# Swapping side chains on a nanobody against YffB

The target is YffB, a small protein from bacteria of the phylum Pseudomonadota.

Target sequence: MTELYGIRNCDTCKKARAWLETRGIAYRFHELRENGLDRPVLEEMERALGWESLLNRRSTTWRQLSETDRQDLTREKSLQLMLRFPTLIKRPVLVANDKIFAGFSPEQYQGIL

Starting nanobody: QVQLQESGGGLVQAGGSLRLSCTTSGRTSDIDVLSWFRQAPGEEREFVGAILWDGDYIDYADSVKGRFTISRDNAKNTFYLQMNSLKTEDTAVYYCAALVGLYLDDGKLKPYWGQGTQVTVSS

The predicted pose of the binder on its target:
């Protein structure tokens, strides 16, 4: 089953969904803001991608964190931040065919699907 | 409710060019993706290319990259397929399609389809 994690109004997520829809690829969309993300699922993403790659430091949410929250990042601290604030997760995240990819790349999507 | 009408099809010699138009009407503000598909006799409908409504992202099937160009005129609610270096295998009925409410639906969406316009490429 192809799973896509993201935010409904995110431009990159809309591009990914458009790519899947126009190619007739079945997928399930998981809205992170409304539904959050279970820790085991986030851990699977982190194992595949690395927490530094997964953490979106360009987000408004990142800029609104306290200085203490942004300092001394570790795997566990970053996971806790992403669970508390799912908009910190780089999006969309594609999970398909035992592969995980963050962001949208037509080349990568073609290779995975 | 979205309605689409293709135009600009016809007969053209191989190596030639043709521009298709797709005029949209109805609840056009709801459209998220505009796309072109084609269907040759006895074949399944094939993706040709797509554009996001804001023009930020354009995608093409490998078979047409470098030869076909998608563009849009928002003021006219019209979206185009410029086809260059046409080959006999480009012969098909071409359809435009619209995906509506992409970010409001959690599942696969059904496109609204035009009626199609015939493109015939002769050798």
């Amino acid at each position: 089953m192809t799973e896509l994690y993201g935010i409904r109004n995110c431009d990159t997520c809309k591009k990914a969904r458009a790519w899947l829809e126009t190619r007739g690829i079945a997928y399930r969309f998981h809205e992170l803001r409304e539904n959050g993300l279970d820790r085991p699922v986030l851990e699977e993403m982190e194992r595949a991608l690395g927490w530094e790659s997964l953490l979106n430091r360009r987000s408004t949410t990142w800029r609104q964190l306290s200085e203490t929250d942004r300092q001394d990042l570790t795997r566990e601290k970053s996971l806790q931040l992403m669970l508390r604030f799912p908009t910190l997760i780089k999006r969309p995240v594609l999970v398909a065919n035992d592969k995980i990819f963050a962001g949208f790349s037509p080349e990568q999507y073609q290779g995975i699907l | 409710q979205v309605q689409l009408q293709e135009s600009g099809g016809g007969l053209v010699q191989a190596g030639g060019s043709l521009r298709l138009s797709c005029t949209t009407s109805g609840r056009t503000s709801d459209i998220d993706v505009l796309s072109w598909f084609r269907q040759a006799p006895g074949e399944e409908r094939e993706f040709v290319g797509a554009i996001l409504w804001d023009g930020d992202y354009i995608d093409y099937a490998d078979s047409v990259k470098g030869r076909f160009t998608i563009s849009r005129d928002n003021a006219k609610n019209t979206f185009y397929l410029q086809m260059n270096s046409l080959k006999t295998e480009d012969t098909a009925v071409y359809y435009c399609a619209a995906l509506v409410g992409l970010y409001l639906d959690d599942g696969k969406l059904k496109p609204y389809w035009g009626q199609g316009t015939q493109v015939t490429v002769s050798s």

The site centres on a helix of YffB spanning Lys14 to Arg23, flanked by loop residues including Arg8 and Phe104. Numbering is sequential along each chain and follows no antibody scheme. Every structure and effect on binding here is computed, and none is measured.

Each step makes one or more swaps in the running best, initially the starting nanobody. Swapped residues always belong to the binder, and the partners they touch belong to the target.

Step 1. The swaps are leucine 52 to aspartate and leucine 109 to isoleucine. Leu52 rests against Lys15, while Leu109 meets Glu21 through packing and a backbone hydrogen bond. The pair is predicted to weaken binding. No reliable bound structure emerges, so contacts cannot explain why.

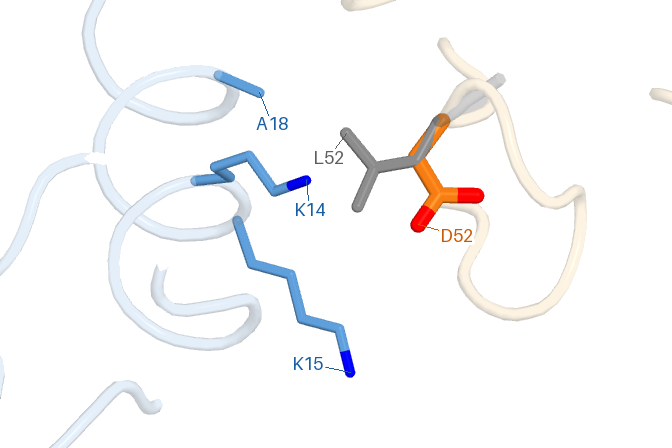
Leucine 52 to aspartate, overlaid on the earlier pose near target Lys14, Lys15 and Ala18, with the old side chain gray, the new one orange and target residues blue. In every panel, a dashed line is a polar contact in that particular model; only those that persist from model to model count as bonds in the text.

Step 2. Tyrosine 57 to glutamine comes with leucine 99 to lysine. Tyr57, in CDR2, lies against Lys15 and Phe104, and Leu99 grazes Glu21 and Thr22. The variant is expected to be a weaker binder. Its placement is uncertain, but losing the aromatic ring may contribute.

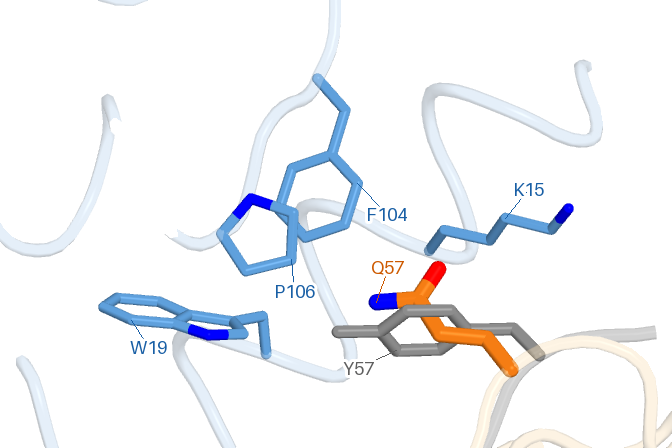
Tyrosine 57 to glutamine, near target Lys15, Trp19 and Phe104.

Step 3. A lone swap, alanine 50 to valine, enlarges a CDR2 residue that just reaches Thr22. It is predicted to destabilize the complex. There are no dependable contacts to inspect, though a branched side chain may simply lack room here.

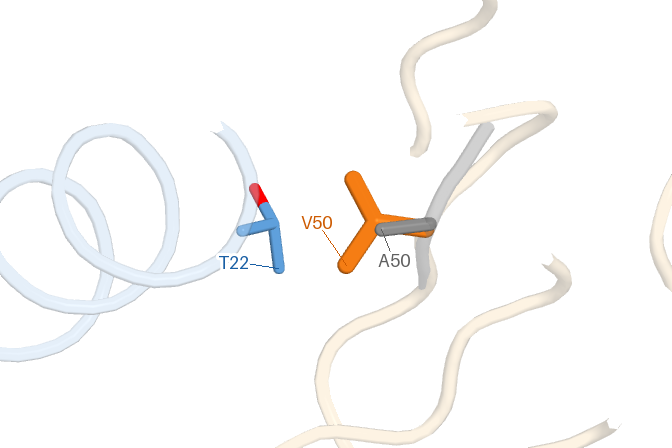
Alanine 50 to valine, beside target Thr22.

Step 4. This step pairs aspartate 56 to phenylalanine with tyrosine 103 to proline. Asp56 sits near the similarly charged Asp11, while Tyr103 touches Arg8 and Lys14 and makes a backbone hydrogen bond to Arg8. Binding is predicted to weaken. The pose is unresolved, and proline's restricted backbone could distort CDR3.

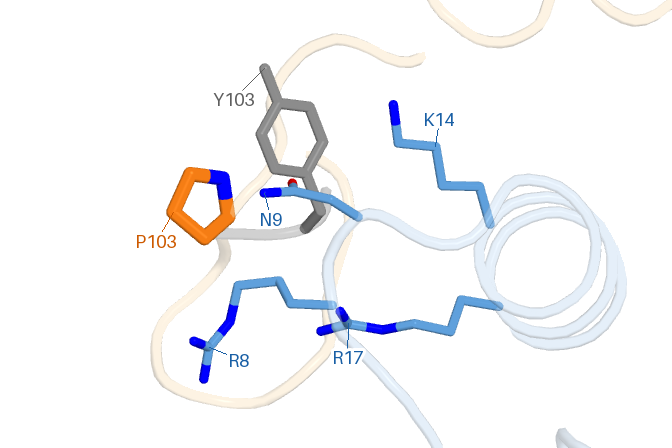
Tyrosine 103 to proline, near target Arg8, Lys14 and Arg17.

Step 5. CDR3 takes leucine 102 to valine and glycine 107 to aspartate. Leu102 nestles among Lys14, Arg17, Ala18 and Glu21, and Gly107 brushes Arg17, Glu21 and Tyr27. A weaker binder is expected. It cannot be placed reliably, but valine may be too short to cover the same stretch of helix.

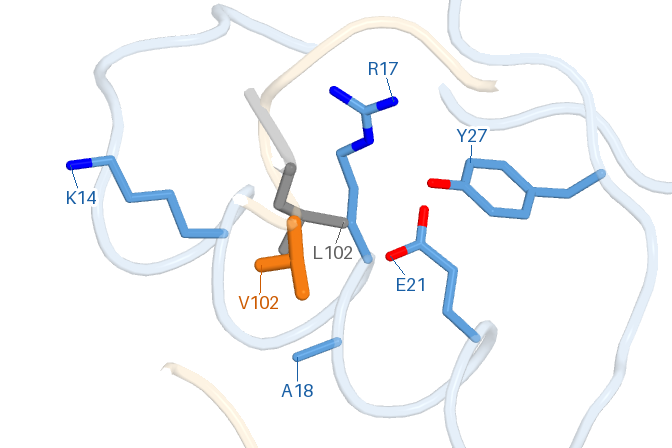
Leucine 102 to valine, among target Lys14, Arg17, Ala18 and Glu21.

Step 6. Leucine 52 to tyrosine, leucine 102 to valine and glycine 107 to asparagine alter the Lys15 contact and both CDR3 positions from step 5. Together they are predicted to destabilize the complex. No clear pose results, and the valine shared by both steps is a suspect, though never isolated.

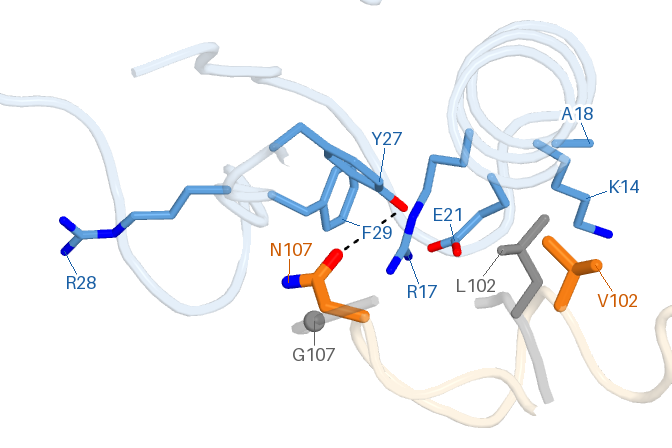
Leucine 102 to valine and glycine 107 to asparagine, near target Arg17, Glu21 and Tyr27.

Step 7. The swaps are serine 35 to arginine, aspartate 59 to glutamine and glycine 107 to glutamate. Ser35 has no steady partner, Asp59 forms a salt bridge with Arg23, and Gly107 skims the target. The set is predicted to weaken binding. The geometry is uncertain, but neutral glutamine cannot keep the charge pair, which may matter.

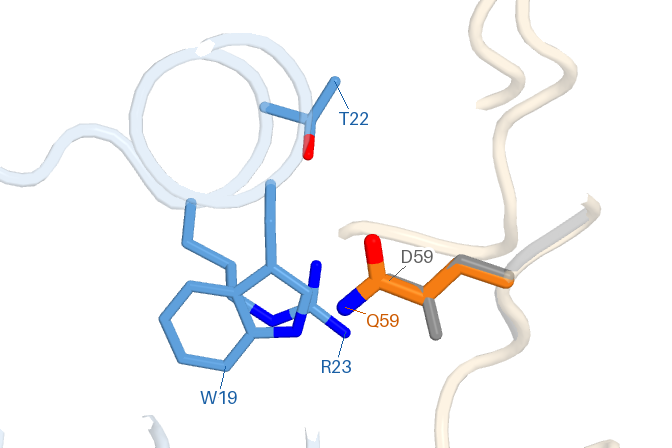
Aspartate 59 to glutamine, overlaid on the earlier pose near target Trp19, Thr22 and Arg23.

Step 8. Leucine 52 to glutamate and tyrosine 57 to glutamate replace two residues that lean on Lys15. This design is expected to be a weaker binder. It has no convincing pose, suggesting that acids beside this lysine are a poor substitute for packing.

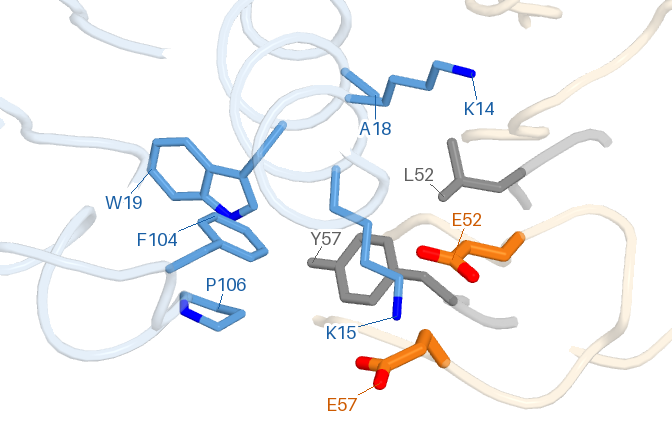
Tyrosine 57 to glutamate and leucine 52 to glutamate, near target Lys15, Trp19 and Phe104.

Step 9. Tyrosine 57 to tryptophan comes with leucine 104 to serine. Tyr57 contacts Lys15 and the target's Phe104, while the binder's Leu104 grazes Arg8. The pair is predicted to strengthen binding, and both swaps enter the running best. Trp57 keeps tyrosine's partners and adds Ala18 and Trp19, and Ser104 lightly touches Arg17. The binder's Gly107 gains a backbone hydrogen bond to Arg17, while its Tyr103 loses the one to Arg8. The larger ring plausibly covers more nonpolar surface, although either swap could contribute.

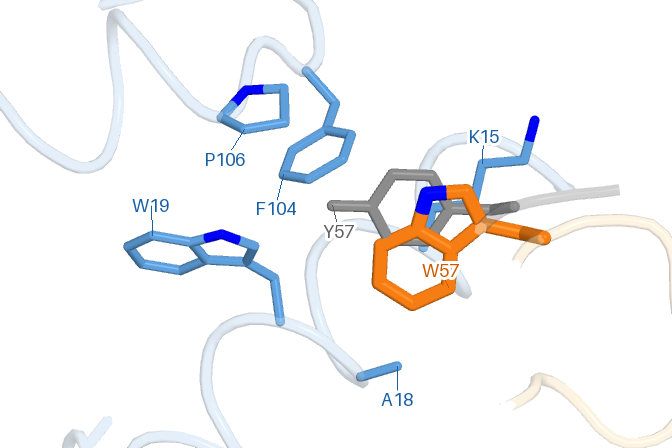
Tyrosine 57 to tryptophan, with target Lys15, Ala18, Trp19 and Phe104.

Step 10. Next come leucine 52 to aspartate, tryptophan 57 to glutamine and glycine 107 to glutamate. Leu52 now only brushes Lys15, Trp57 covers the patch around Trp19, and Gly107's backbone bonds to Arg17 and Tyr27. The trio is predicted to weaken binding sharply. No trustworthy pose remains, and lost aromatic packing is one likely cause.

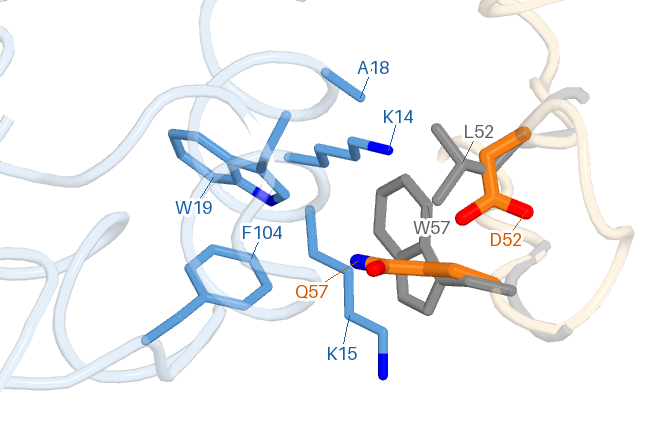
Tryptophan 57 to glutamine and leucine 52 to aspartate, overlaid on the earlier pose near target Lys15, Trp19 and Phe104.

Step 11. Three acids arrive: alanine 50 to aspartate, leucine 99 to aspartate and glycine 107 to glutamate. Ala50 and Leu99 skim Thr22, and Gly107 bonds to Arg17 and Tyr27. They are predicted to destabilize the complex greatly. The arrangement is unresolved, but burying charges without partners could be costly.

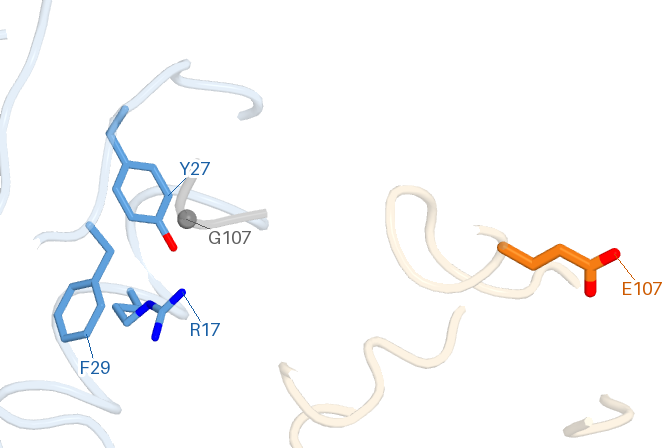
Glycine 107 to glutamate, overlaid on the earlier pose near target Arg17, Tyr27 and Phe29.

Step 12. Aspartate 59 to valine changes only the residue paired with Arg23. The result is expected to be a much weaker binder. It cannot be placed with confidence, but this single swap isolates Asp59, whose value probably lies in its salt bridge.

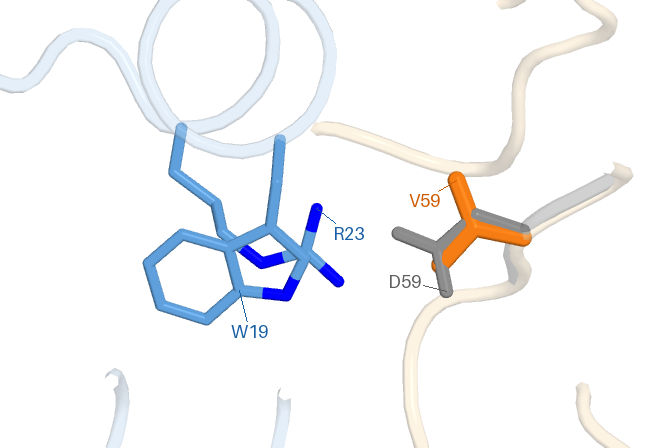
Aspartate 59 to valine, overlaid on the earlier pose beside target Trp19 and Arg23.

Step 13. CDR3 takes tyrosine 103 to aspartate, aspartate 106 to valine and leucine 109 to lysine. Tyr103 rests on Arg8, Asp106 has no lasting contact, and Leu109 lies against Glu21. The set is predicted to stabilize the complex and is carried forward. Lys109 keeps the packing and adds a salt bridge and backbone hydrogen bond to Glu21, which Val106 grazes. Asp103 touches Arg8 and bonds to it through the backbone. Nearby, the binder's Asp105 gains a salt bridge to Arg8, and hydrogen bonds rearrange at its Ser104 and Gly107. The new charge pairs may explain the gain, but no single swap can claim it.

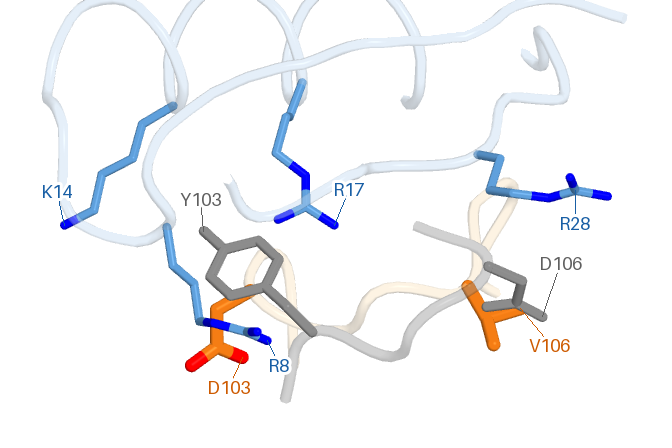
Tyrosine 103 to aspartate and aspartate 106 to valine, near target Arg8, Lys14, Arg17 and Arg28.

Step 14. Leucine 102 to arginine accompanies aspartate 105 to glutamate. Leu102 sits on Arg17 and Ala18, with a backbone hydrogen bond to Arg17, and Asp105 pairs with Arg8. Binding is predicted to weaken greatly. No reliable pose emerges; arginine may be repelled by Arg17, or the longer acid may fit Arg8 poorly.

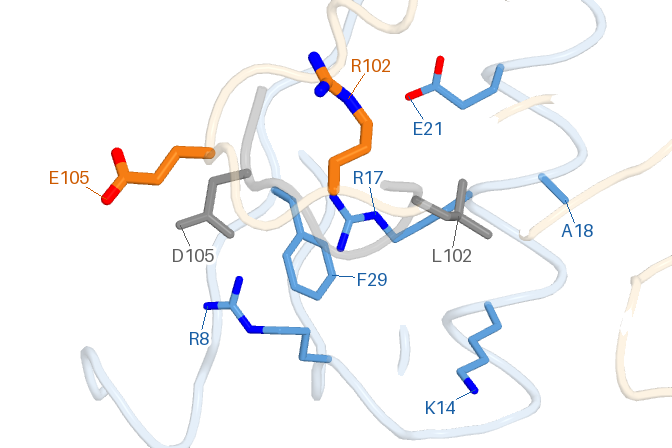
Leucine 102 to arginine and aspartate 105 to glutamate, overlaid on the earlier pose near target Arg8, Arg17 and Ala18.

Step 15. Aspartate 59 to serine, leucine 102 to tyrosine and aspartate 105 to arginine replace partners of Arg23, Arg17 and Arg8, respectively. A far weaker binder is expected. Its contacts are uncertain, but removing two salt bridges could account for that, whatever tyrosine does.

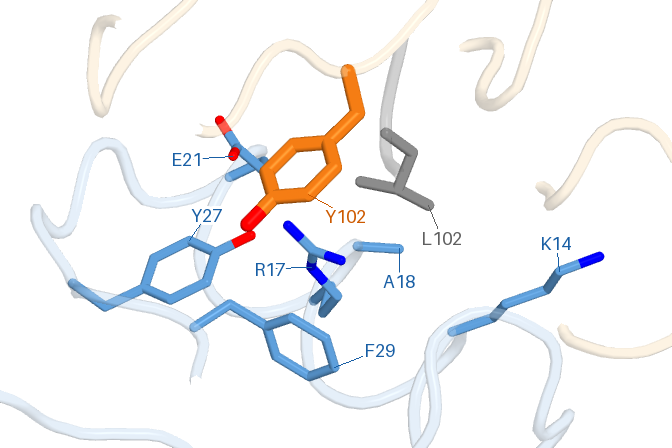
Leucine 102 to tyrosine, overlaid on the earlier pose near target Arg17, Ala18 and Glu21.

Step 16. Aspartate 103 to tyrosine reverses one swap from step 13, replacing a residue that touches and hydrogen-bonds to Arg8. It is predicted to strengthen binding greatly and joins the running best. Tyr103 now lies along Lys14 and Arg17 and hydrogen-bonds to the backbone of Lys14, while the binder's Asp105 adds packing against Arg8. A ring spanning those long side chains seems to outweigh the binder's lost Val33 contact and lost hydrogen bonds at Ser104 and Gly107. The gain in step 13 therefore probably came from its other swaps.

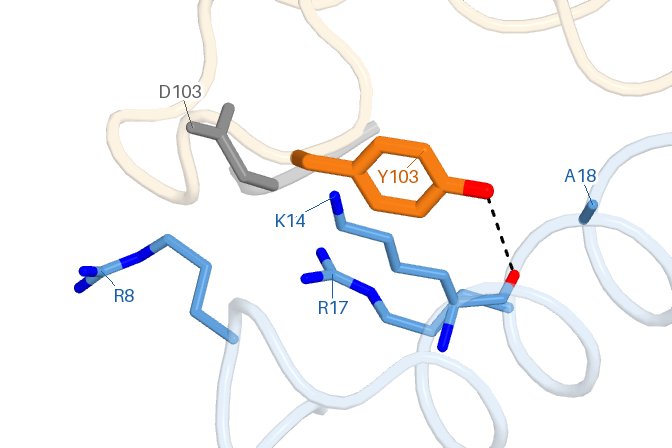
Aspartate 103 to tyrosine, with target Arg8, Lys14, Arg17 and Ala18.

Step 17. The swaps are aspartate 59 to phenylalanine and leucine 99 to aspartate. Asp59 pairs with Arg23, and Leu99 now presses against Glu21. They are predicted to destabilize the complex severely. Phe59 finds Ala18, Trp19 and Thr22, while Asp99 merely brushes Thr22. The new packing apparently cannot offset losing a salt bridge and putting an acid near Glu21.

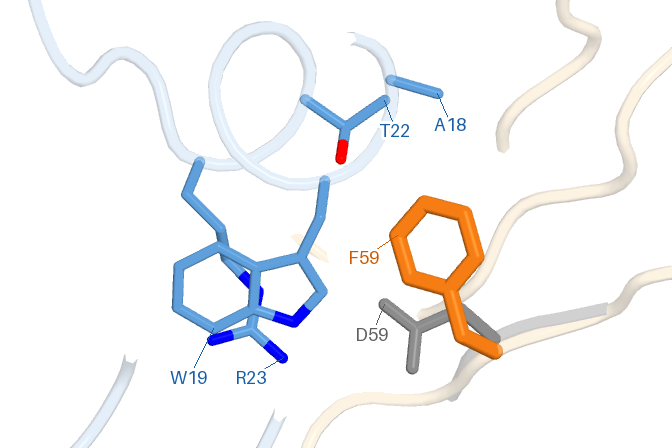
Aspartate 59 to phenylalanine, near target Ala18, Trp19, Thr22 and Arg23.

Step 18. Aspartate 59 to tryptophan and leucine 102 to glutamate replace the partner of Arg23 and a residue lying across Arg17 and Glu21. The variant is expected to be a much weaker binder. The pose shifts: Trp59 meets Ala18, Trp19 and Thr22, Glu102 has no steady partner, and the binder's Tyr103 leaves Lys14. Losing both the salt bridge and the leucine's packing may unseat the nanobody.

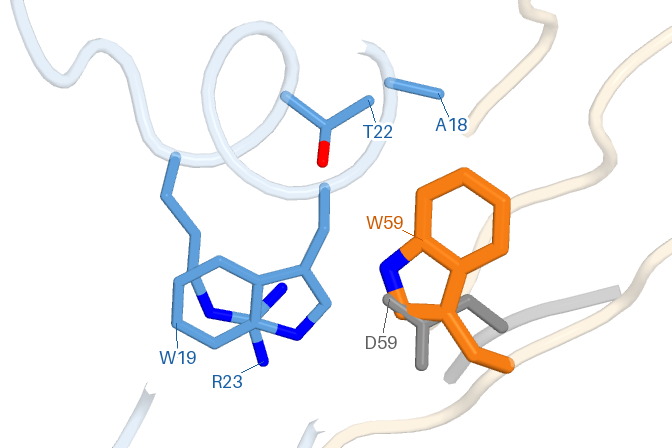
Aspartate 59 to tryptophan, near target Ala18, Trp19, Thr22 and Arg23.

Step 19. This step combines tryptophan 57 to proline, leucine 99 to tyrosine and aspartate 105 to threonine. Trp57 covers Lys15, Trp19 and Phe104, Leu99 touches Glu21, and Asp105 pairs with Arg8. The set is predicted to weaken binding substantially. Pro57 hardly reaches Lys15, Tyr99 rests on Thr22, and Thr105 makes no lasting contact. The binder's Ile58 and Asp59 pick up Trp19, probably too little to replace the missing ring and charge pair.

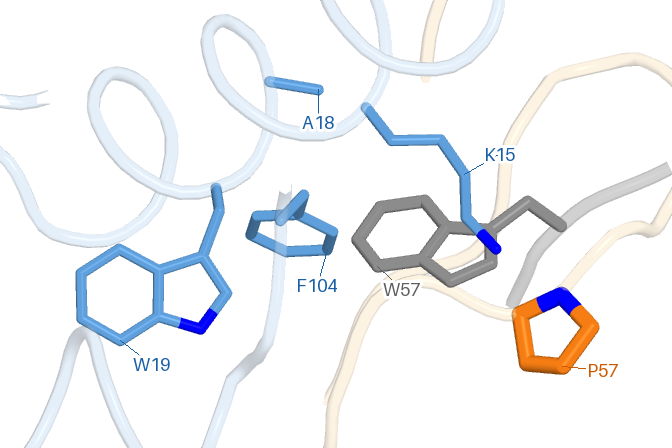
Tryptophan 57 to proline, near target Lys15, Ala18, Trp19 and Phe104.

The best design overall is the one from step 16, which has a confidently modelled interface and is expected to be a much stronger binder than the start. It carries tyrosine 57 to tryptophan, leucine 104 to serine, aspartate 106 to valine and leucine 109 to lysine.

Final sequence: QVQLQESGGGLVQAGGSLRLSCTTSGRTSDIDVLSWFRQAPGEEREFVGAILWDGDWIDYADSVKGRFTISRDNAKNTFYLQMNSLKTEDTAVYYCAALVGLYSDVGKKKPYWGQGTQVTVSS

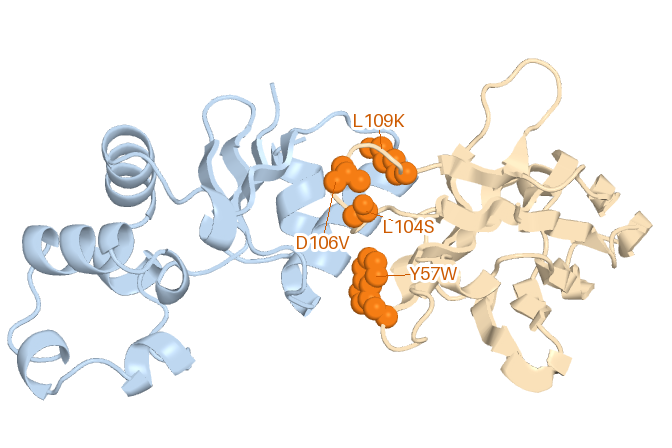
The whole final complex, with the target pale blue, the binder pale orange and side chains that differ from the start as orange spheres.

Against YffB, the predictions favor a binder that combines broad packing with well-placed charges. The packing comes from tryptophan at 57 against the target's Lys15, Trp19 and Phe104, tyrosine at 103 along Lys14 and Arg17, leucine at 102 across Arg17 and Glu21, and leucine at 99 on Glu21. The binder's framework Phe37 and Phe47 cover Thr22. The favored charges are aspartate at 59 for Arg23, aspartate at 105 for Arg8 and lysine at 109 for Glu21. Single swaps support the binder's Asp59, Tyr103 and small Ala50, while the evidence at other swapped positions comes from combinations.

The predictions argue against trading the acid at 59 for a nonpolar group, removing the ring at 57 or 103, or replacing the binder's Leu102 or Gly107. Although the site is rich in lysine and arginine, every variant with a new acid at 50, 52, 57, 99, 102 or 107 is predicted to bind more weakly. Charge appears to help where it meets a specific partner and leaves the packing intact.